User: The target is an anti-sigma factor antagonist from Cyanobacteriota.

Target sequence: MMSTQEFQLILLQPPERLDENGGSALETQLARLLPQKQALWVIDLAQVDFMDSAGLVSLVSGLKSARQIGCRLVLCNVQASVRLVLELTQLDSVFEIFDSL

Starting minibinder sequence: SRAVEEIREIGERLAKAKEEEAGGLASRLERVVLENIDKKELAEEIIPELDEALELVAKRYEEEGEDEMDPLLYIALIGMIKALIRLVKEKEAQ

Computed backbone of the complex, before any changes:
């Protein structure tokens, strides 16, 4: 549990699947939370064990949105299946990824 | 075949898609390829169509830049198509 209440921290925890529906839901949540302040967007992927190309595009759209307003977007707890997708598409170097250990 | 024609059509649409269309088209492309990946007789036809889709998207990126789509989304689409080509080739080799 992060105890950084002094920061503008936005934590999103998508459910099991980053597919067309899961990706769309993530995009909607990010759009509602676009703060006027500097913020750290943390997408916690601990529950996500599946990602397809629609989910990947949604994740990239989130990164685009964060960059456009000066927010930092990071991924954490990336499971092996999702990491493989990021590596195969060479997007693992584009995202800031923090695996807990 | 039907799968091959759909792949060609999706590639052509990705070459002109707006950002909001890209995710759905990418999902359709992935689904068609993966649904047919065990059909070795189609790999010889699928790979050239994926190569063409890759060329169309890459050419669009070079010519249009970010007017229609953010560079990150072009990179994602290019990476995805390359990954699909790799998967089909790996499956064909088995």
């Amino acid at each position: 549990m992060m105890s950084t209440q002094e920061f503008q921290l936005i934590l999103l925890q998508p459910p099991e699947r980053l597919d067309e529906n899961g990706g769309s839901a993530l995009e909607t949540q990010l759009a509602r939370l676009l703060p006027q302040k500097q913020a750290l967007w943390v997408i916690d992927l601990a529950q996500v064990d599946f990602m397809d190309s629609a989910g990947l595009v949604s994740l990239v759209s989130g990164l685009k949105s964060a960059r456009q307003i000066g927010c930092r977007l990071v991924l954490c707890n990336v499971q092996a299946s999702v990491r493989l997708v990021l590596e195969l598409t060479q997007l693992d170097s584009v995202f800031e990824i923090f695996d807990s250990l | 075949s039907r799968a091959v024609e759909e792949i060609r059509e999706i590639g052509e649409r990705l070459a002109k898609a707006k950002e909001e269309e890209a995710g759905g088209l990418a999902s359709r492309l992935e689904r068609v390829v993966l649904e047919n990946i065990d059909k070795k007789e189609l790999a010889e036809e699928i790979i050239p169509e994926l190569d063409e889709a890759l060329e169309l998207v890459a050419k669009r990126y070079e010519e249009e830049g970010e007017d229609e789509m953010d560079p990150l989304l072009y990179i994602a689409l290019i990476g995805m198509i390359k990954a699909l080509i790799r998967l089909v080739k790996e499956k064909e080799a088995q």

All structures and outcomes here are computed predictions, and none has been measured in an experiment.

My first statement is that the replacement Ile78Arg in the binder would impair recognition of the target. True?

Advisor: Not true; recognition is predicted to improve greatly. Position 78 lies in the binder's fourth helix, and neither isoleucine nor arginine keeps a lasting contact with the target. Elsewhere, binder Leu73 loosens from target Val60, and binder Met80 from target Ser53, so the contacts do not explain the gain. Arginine generally suits a helix better than isoleucine and tolerates solvent well, which may help the binder's own fold. This variant becomes the incumbent, the design on which the next step builds.

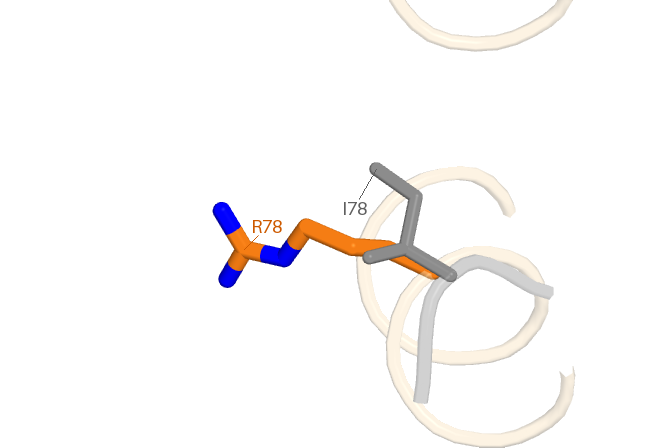
Ile78Arg is shown with the old side chain gray and the new one orange; target residues, blue in close-ups, are too distant to be drawn here. Each close-up shows one of several predicted models, with close polar atoms joined by dashes; the description keeps to bonds found in a majority of the models.

User: Rate Ala22Leu+Ser27Gly as a modification to the incumbent.

Advisor: Beneficial for binding, according to the prediction. Both positions are in the binder's second helix. Ala22 has no persistent target contact, while the longer leucine just reaches target Val57. Ser27 rests against target Ala54, whereas glycine only grazes target Ser53 and Ala54. Binder Ala26 and Met80 also settle against Ser53. Removing a side chain may let the helix sit more snugly while leucine adds nonpolar surface, but neither replacement can be credited alone. Both are carried into the new incumbent.

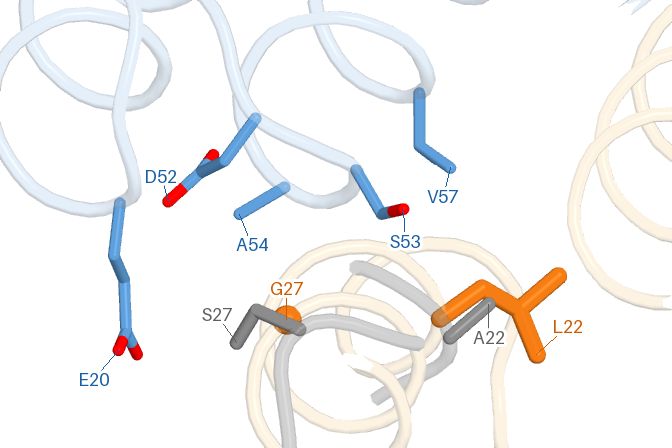
Ala22Leu+Ser27Gly is shown with target Glu20, Asp52, Ser53, Ala54 and Val57.

User: How's binding affected by Gly24Pro?

Advisor: It isn't, really, in the prediction. Gly24, in the second helix, skims target Glu20, and the proline ring makes fuller contact with that residue. Proline also restricts the backbone and lacks an amide hydrogen, so a cost to the helix might offset the added contact. The incumbent keeps glycine.

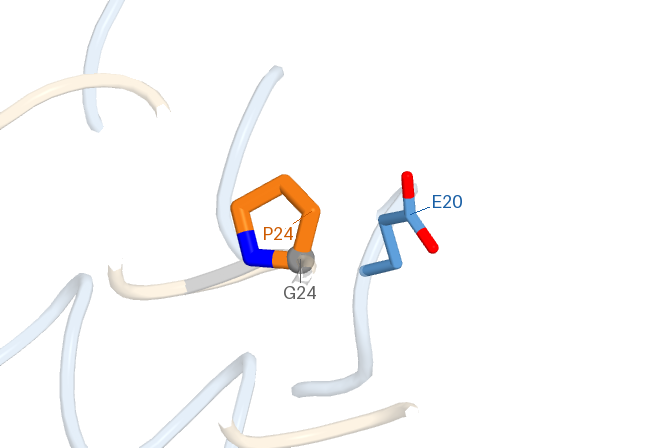
Gly24Pro is shown beside target Glu20.

User: Identify the impact of Glu49Ala on binding strength.

Advisor: Predicted binding strength is essentially unaffected. Position 49 is in the binder's third helix, and neither side chain engages the target consistently. Dropping a negative charge there probably matters little because it has no partner across the interface. The incumbent stands.

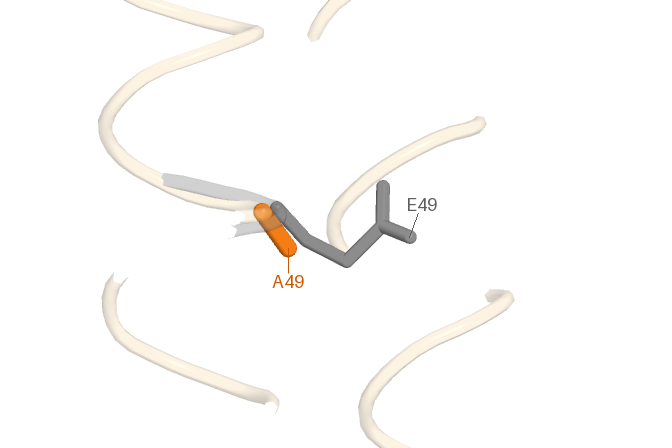
Glu49Ala is shown with no target residue near enough to draw.

User: Is the Ala26Lys variant worth synthesizing if my goal is tighter binding?

Advisor: No, it is predicted to bind far worse. Ala26, in the second helix, sets its methyl group against target Ser53. With lysine, the binder cannot be placed reliably on the target, so the new contacts are unknown. A plausible reading is that a long, charged side chain does not fit where the proteins approach so closely. Alanine stays.

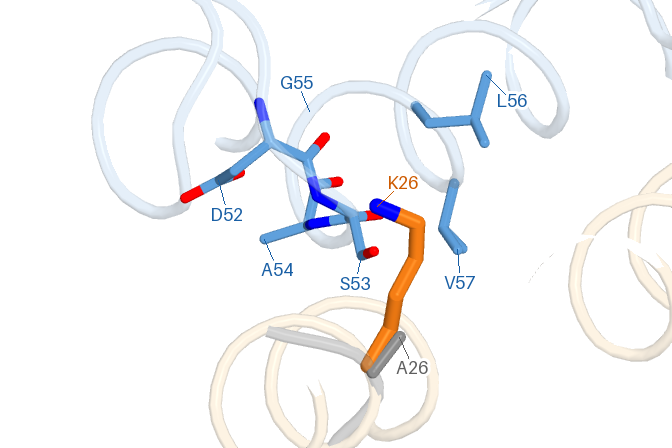
Ala26Lys is laid onto the incumbent's pose, with target Asp52, Ser53, Ala54, Gly55, Leu56 and Val57.

User: Leu73Ser would impair recognition of the target. True?

Advisor: True, predicted recognition is severely impaired. Leu73, in the fourth helix, lightly brushes target Val57, Val60, Ser61 and Lys64, while serine retains only a faint touch on Val60. Leucine's contacts look modest individually, but together they may cover a nonpolar patch that a small, polar side chain leaves exposed. The incumbent retains leucine.

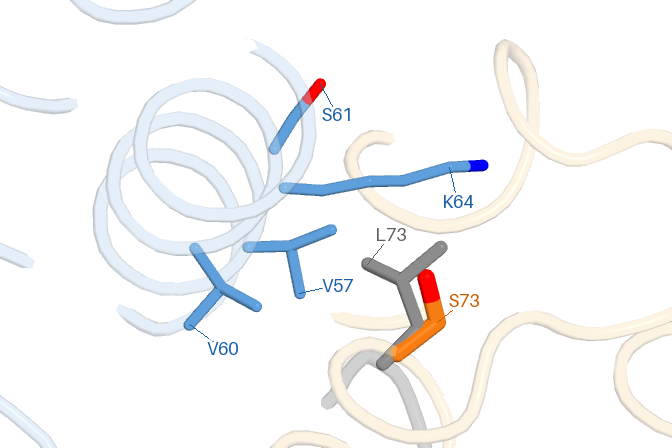
Leu73Ser is shown with target Val57, Val60, Ser61 and Lys64.

User: Rate Glu30Asn for its effect on binding.

Advisor: Harmful, most likely, with a large predicted loss. Glu30, in the second helix, lies against target Asp52 and Ser53 and hydrogen bonds to both the backbone and side chain of Ser53. The asparagine variant has no dependable bound arrangement. Being shorter and uncharged, asparagine probably cannot reproduce those hydrogen bonds, which appear to outweigh any repulsion between glutamate and the nearby Asp52. Glu30 is kept.

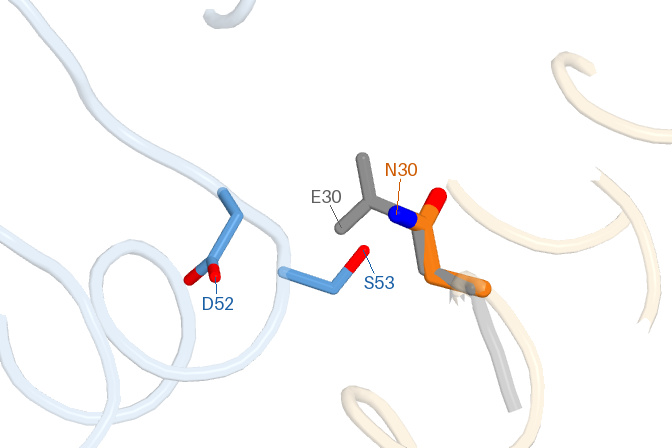
Glu30Asn is shown with target Asp52 and Ser53.

User: How's binding affected by Arg86Gln?

Advisor: Hardly at all, as modelled. Arg86, in the fourth helix, donates a hydrogen bond to the backbone of target Leu88, and the shorter glutamine loses regular contact with the target. That bond seems to contribute little, perhaps because water can satisfy the same backbone group. The incumbent is unchanged.

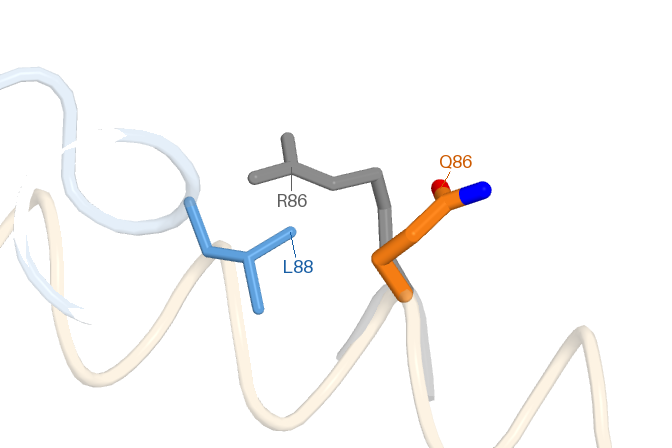
Arg86Gln is shown near target Leu88.

User: Identify the impact of Pro48Lys on binding strength.

Advisor: Computed binding strength stays about the same. Neither residue at this third-helix position holds a contact with the target. Binder Ala83 does come to rest against target Thr89, but exchanging a rigid ring for a flexible, charged chain away from the interface brings no clear advantage. This step is not carried forward.

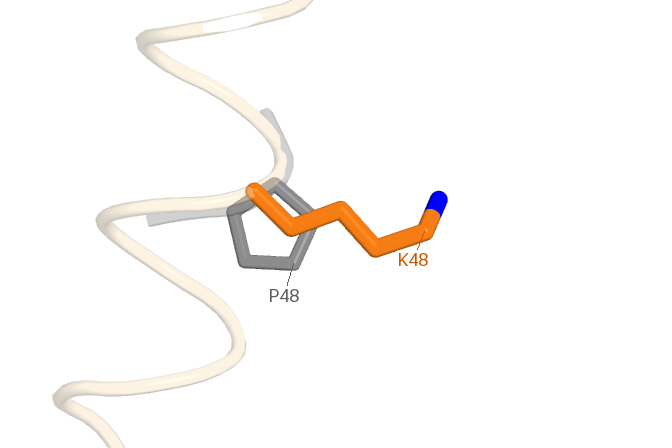
Pro48Lys is shown with no target residue within drawing distance.

User: Is Arg86Trp worth synthesizing for tighter binding?

Advisor: Probably not; predicted binding looks unchanged. Arginine's hydrogen bond to the backbone of target Leu88 gives way to tryptophan lying against that residue. An aromatic ring is a reasonable partner for leucine, but arginine, glutamine and tryptophan all fare similarly, suggesting that little depends on position 86. The incumbent keeps arginine.

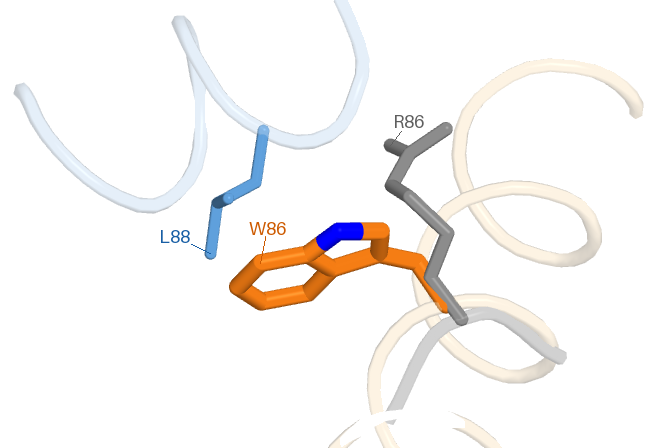
Arg86Trp is shown beside target Leu88.

User: Ala26Leu+Leu73Gln would impair recognition of the target. True?

Advisor: True, recognition is expected to suffer greatly. At binder position 26, alanine's close fit against target Ser53 is exchanged for a backbone hydrogen bond to it. At 73, glutamine hydrogen bonds to target Ser61 in place of leucine's light, broad contact. Binder Met80 and Ala83 gain contacts with target Leu56 and Thr89, respectively, while binder Arg86 loses its hydrogen bond.

New hydrogen bonds need not pay for a poorer fit. Crowding at 26 and lost nonpolar cover at 73 would both agree with earlier steps, but their shares cannot be separated. Neither replacement is adopted.

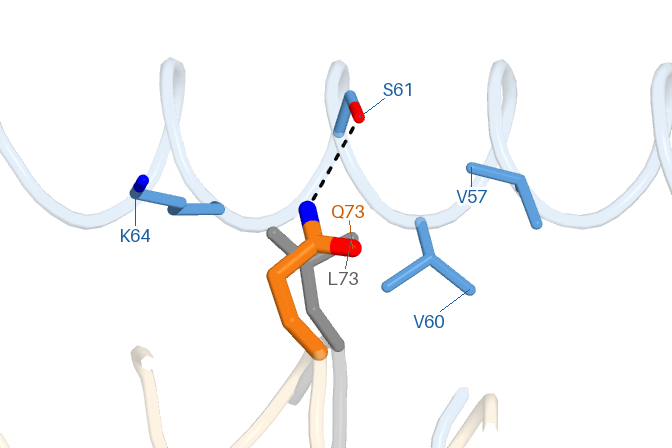
The Leu73Gln replacement is shown with target Val57, Val60, Ser61 and Lys64.

User: Rate Gly24Ala+Ala83Gly as a modification to the binder.

Advisor: Harmful, with plainly weaker predicted binding. Position 24 only grazes target Glu20 with either residue. In the fourth helix, Ala83 sits against target Leu88, which glycine scarcely reaches, although binder Arg86 and Leu87 now lean on that leucine. Losing a methyl group and making the helix more flexible could explain the decline, but the replacement at 24 may contribute too. The incumbent stands.

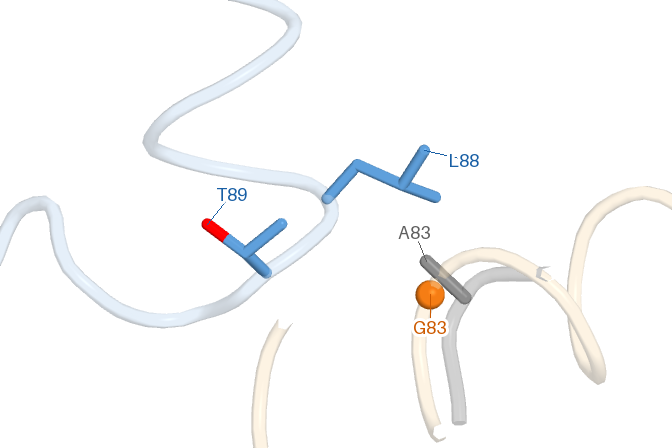
The Ala83Gly replacement is shown with target Leu88 and Thr89.

User: How's binding affected by Ala76Glu?

Advisor: Negatively, and by a large predicted margin. Ala76, in the fourth helix, nestles against target Val60. The glutamate variant yields no trustworthy placement from which to read contacts. It probably forces a larger, charged group into a tight nonpolar site, where shedding water would be costly. Alanine is retained.

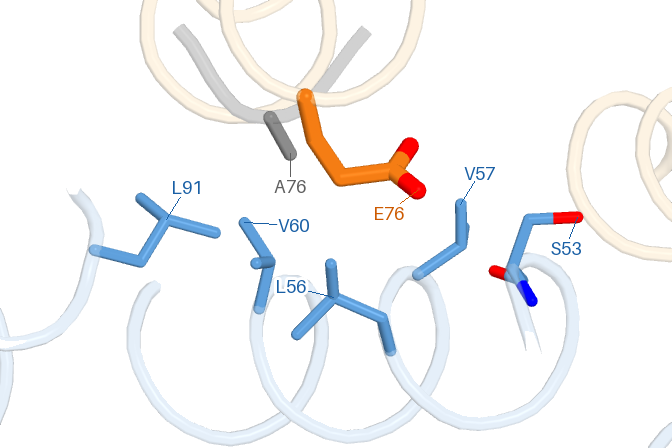
Ala76Glu is shown with target Ser53, Leu56, Val57, Val60 and Leu91.

User: Identify the impact of Met80Leu+Ala83Arg on binding strength.

Advisor: Binding strength is predicted to be largely unaffected. Both positions are in the fourth helix. Leucine preserves methionine's contact with target Ser53, while arginine keeps alanine's contact with target Leu88 and extends to Thr89. Binder Ile75 also meets target Leu91. Leucine is a similarly sized nonpolar substitute, and position 83 seems to have room for a long chain, though opposing effects could be cancelling. The incumbent stays as it is.

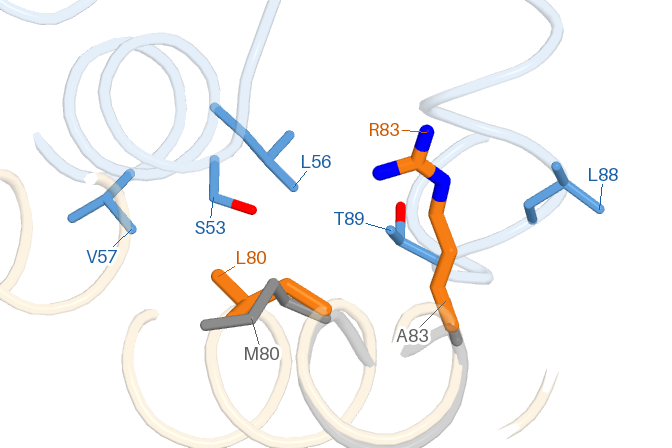
Met80Leu+Ala83Arg is shown with target Ser53, Leu56, Val57, Leu88 and Thr89.

User: Is Gly23Met+Ala26Ser worth synthesizing if I want tighter binding?

Advisor: No, it is expected to bind much worse. The binder's Gly23, in the second helix, lightly touches target Ala54 and Val57. Methionine presses against both and also reaches the target's own Gly23 and Ser24. Serine at binder position 26 maintains the contact with target Ser53, while binder Arg86 loses its hydrogen bond. Despite the added contacts, methionine's bulk may disturb the seating of the helix, or serine's hydroxyl may be poorly accommodated. This step cannot distinguish the two, and neither is kept.

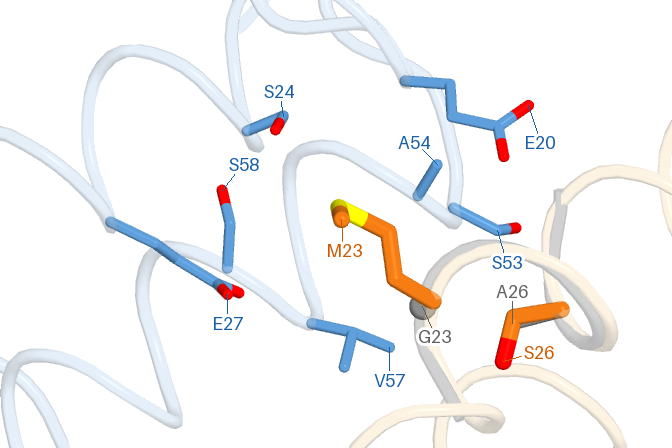
Gly23Met+Ala26Ser is shown with target Glu20, Ser24, Glu27, Ser53, Ala54, Val57 and Ser58.

User: Glu19Lys+Arg86Trp would impair recognition of the target. True?

Advisor: True, modelled recognition falls sharply. Glu19, in the second helix, forms a salt bridge with target Lys64, and lysine instead puts two positive charges close together. Tryptophan at 86 again trades the hydrogen bond for a contact against target Leu88. Because Arg86Trp alone is about neutral on this same incumbent, the charge reversal at 19 is the likely cause. The pair is not carried forward.

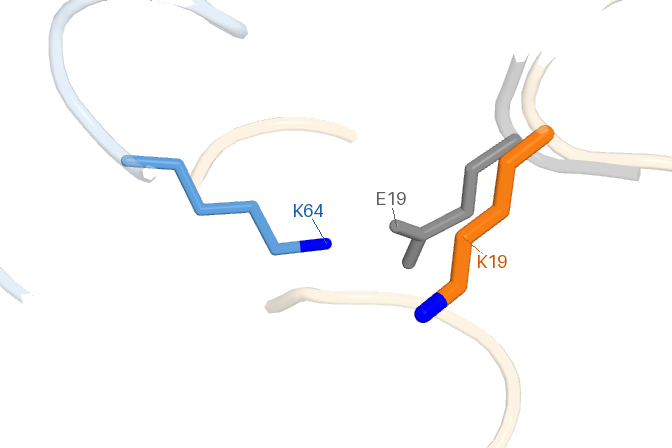
The Glu19Lys replacement is shown beside target Lys64.

User: Rate Leu22Tyr for its effect on binding.

Advisor: Neutral, most likely, going by the prediction. Leucine and tyrosine at this second-helix position both just reach target Val57, and binder Leu73 settles more firmly against target Val60. The aromatic ring seems to be accommodated without finding a new partner. The incumbent keeps leucine.

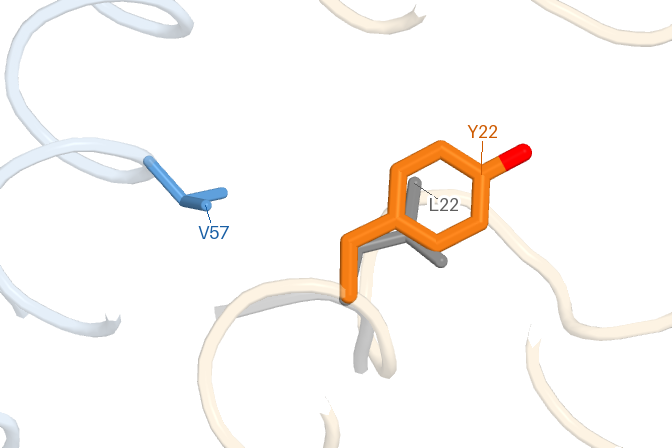
Leu22Tyr is shown near target Val57.

User: Which design comes out best overall?

Advisor: The incumbent carrying Ala22Leu+Ser27Gly+Ile78Arg. It is predicted to bind far better than the starting design, and its interface is modelled with confidence.

Final sequence: SRAVEEIREIGERLAKAKEEELGGLAGRLERVVLENIDKKELAEEIIPELDEALELVAKRYEEEGEDEMDPLLYIALRGMIKALIRLVKEKEAQ

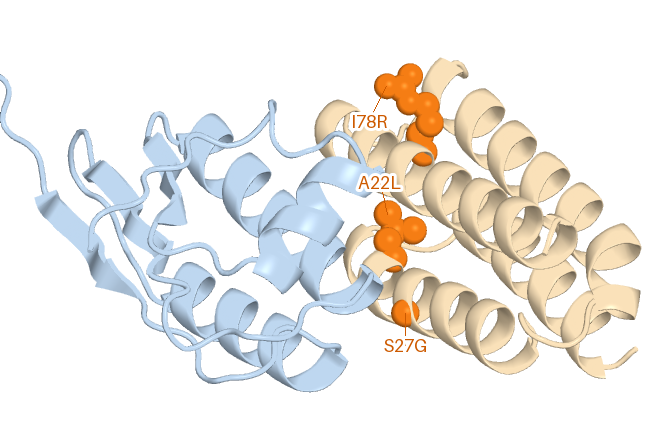
The whole final complex is shown with the target pale blue, the binder pale orange and the side chains that differ from the start as orange spheres.

User: What does this target want from a binder?

Advisor: The predictions favor a close fit by the binder's second and fourth helices, supported by acidic side chains. Glu19 pairs with target Lys64, and Glu30 reaches target Ser53 with hydrogen bonds. They also favor small, nonpolar residues at binder positions 26 and 76, facing target Ser53 and Val60, and a hydrophobic leucine at 73. Binder Asp70 rests against target Lys64, and binder Leu72 against target Leu63, Lys64 and Arg67, although no step probes their importance.

Arg78 and the pair Leu22 and Gly27 are worth retaining, even though they make little or no direct contact. There is latitude at binder positions 22, 48, 49 and 86, and leucine at 80 is tolerated together with arginine at 83.

The predictions argue against reversing the charge at 19, shortening Glu30 to asparagine, placing larger charged side chains at 26 or 76, and making 73 polar. Bulk at 23 and glycine at 83 also look risky, though each appears only alongside another replacement.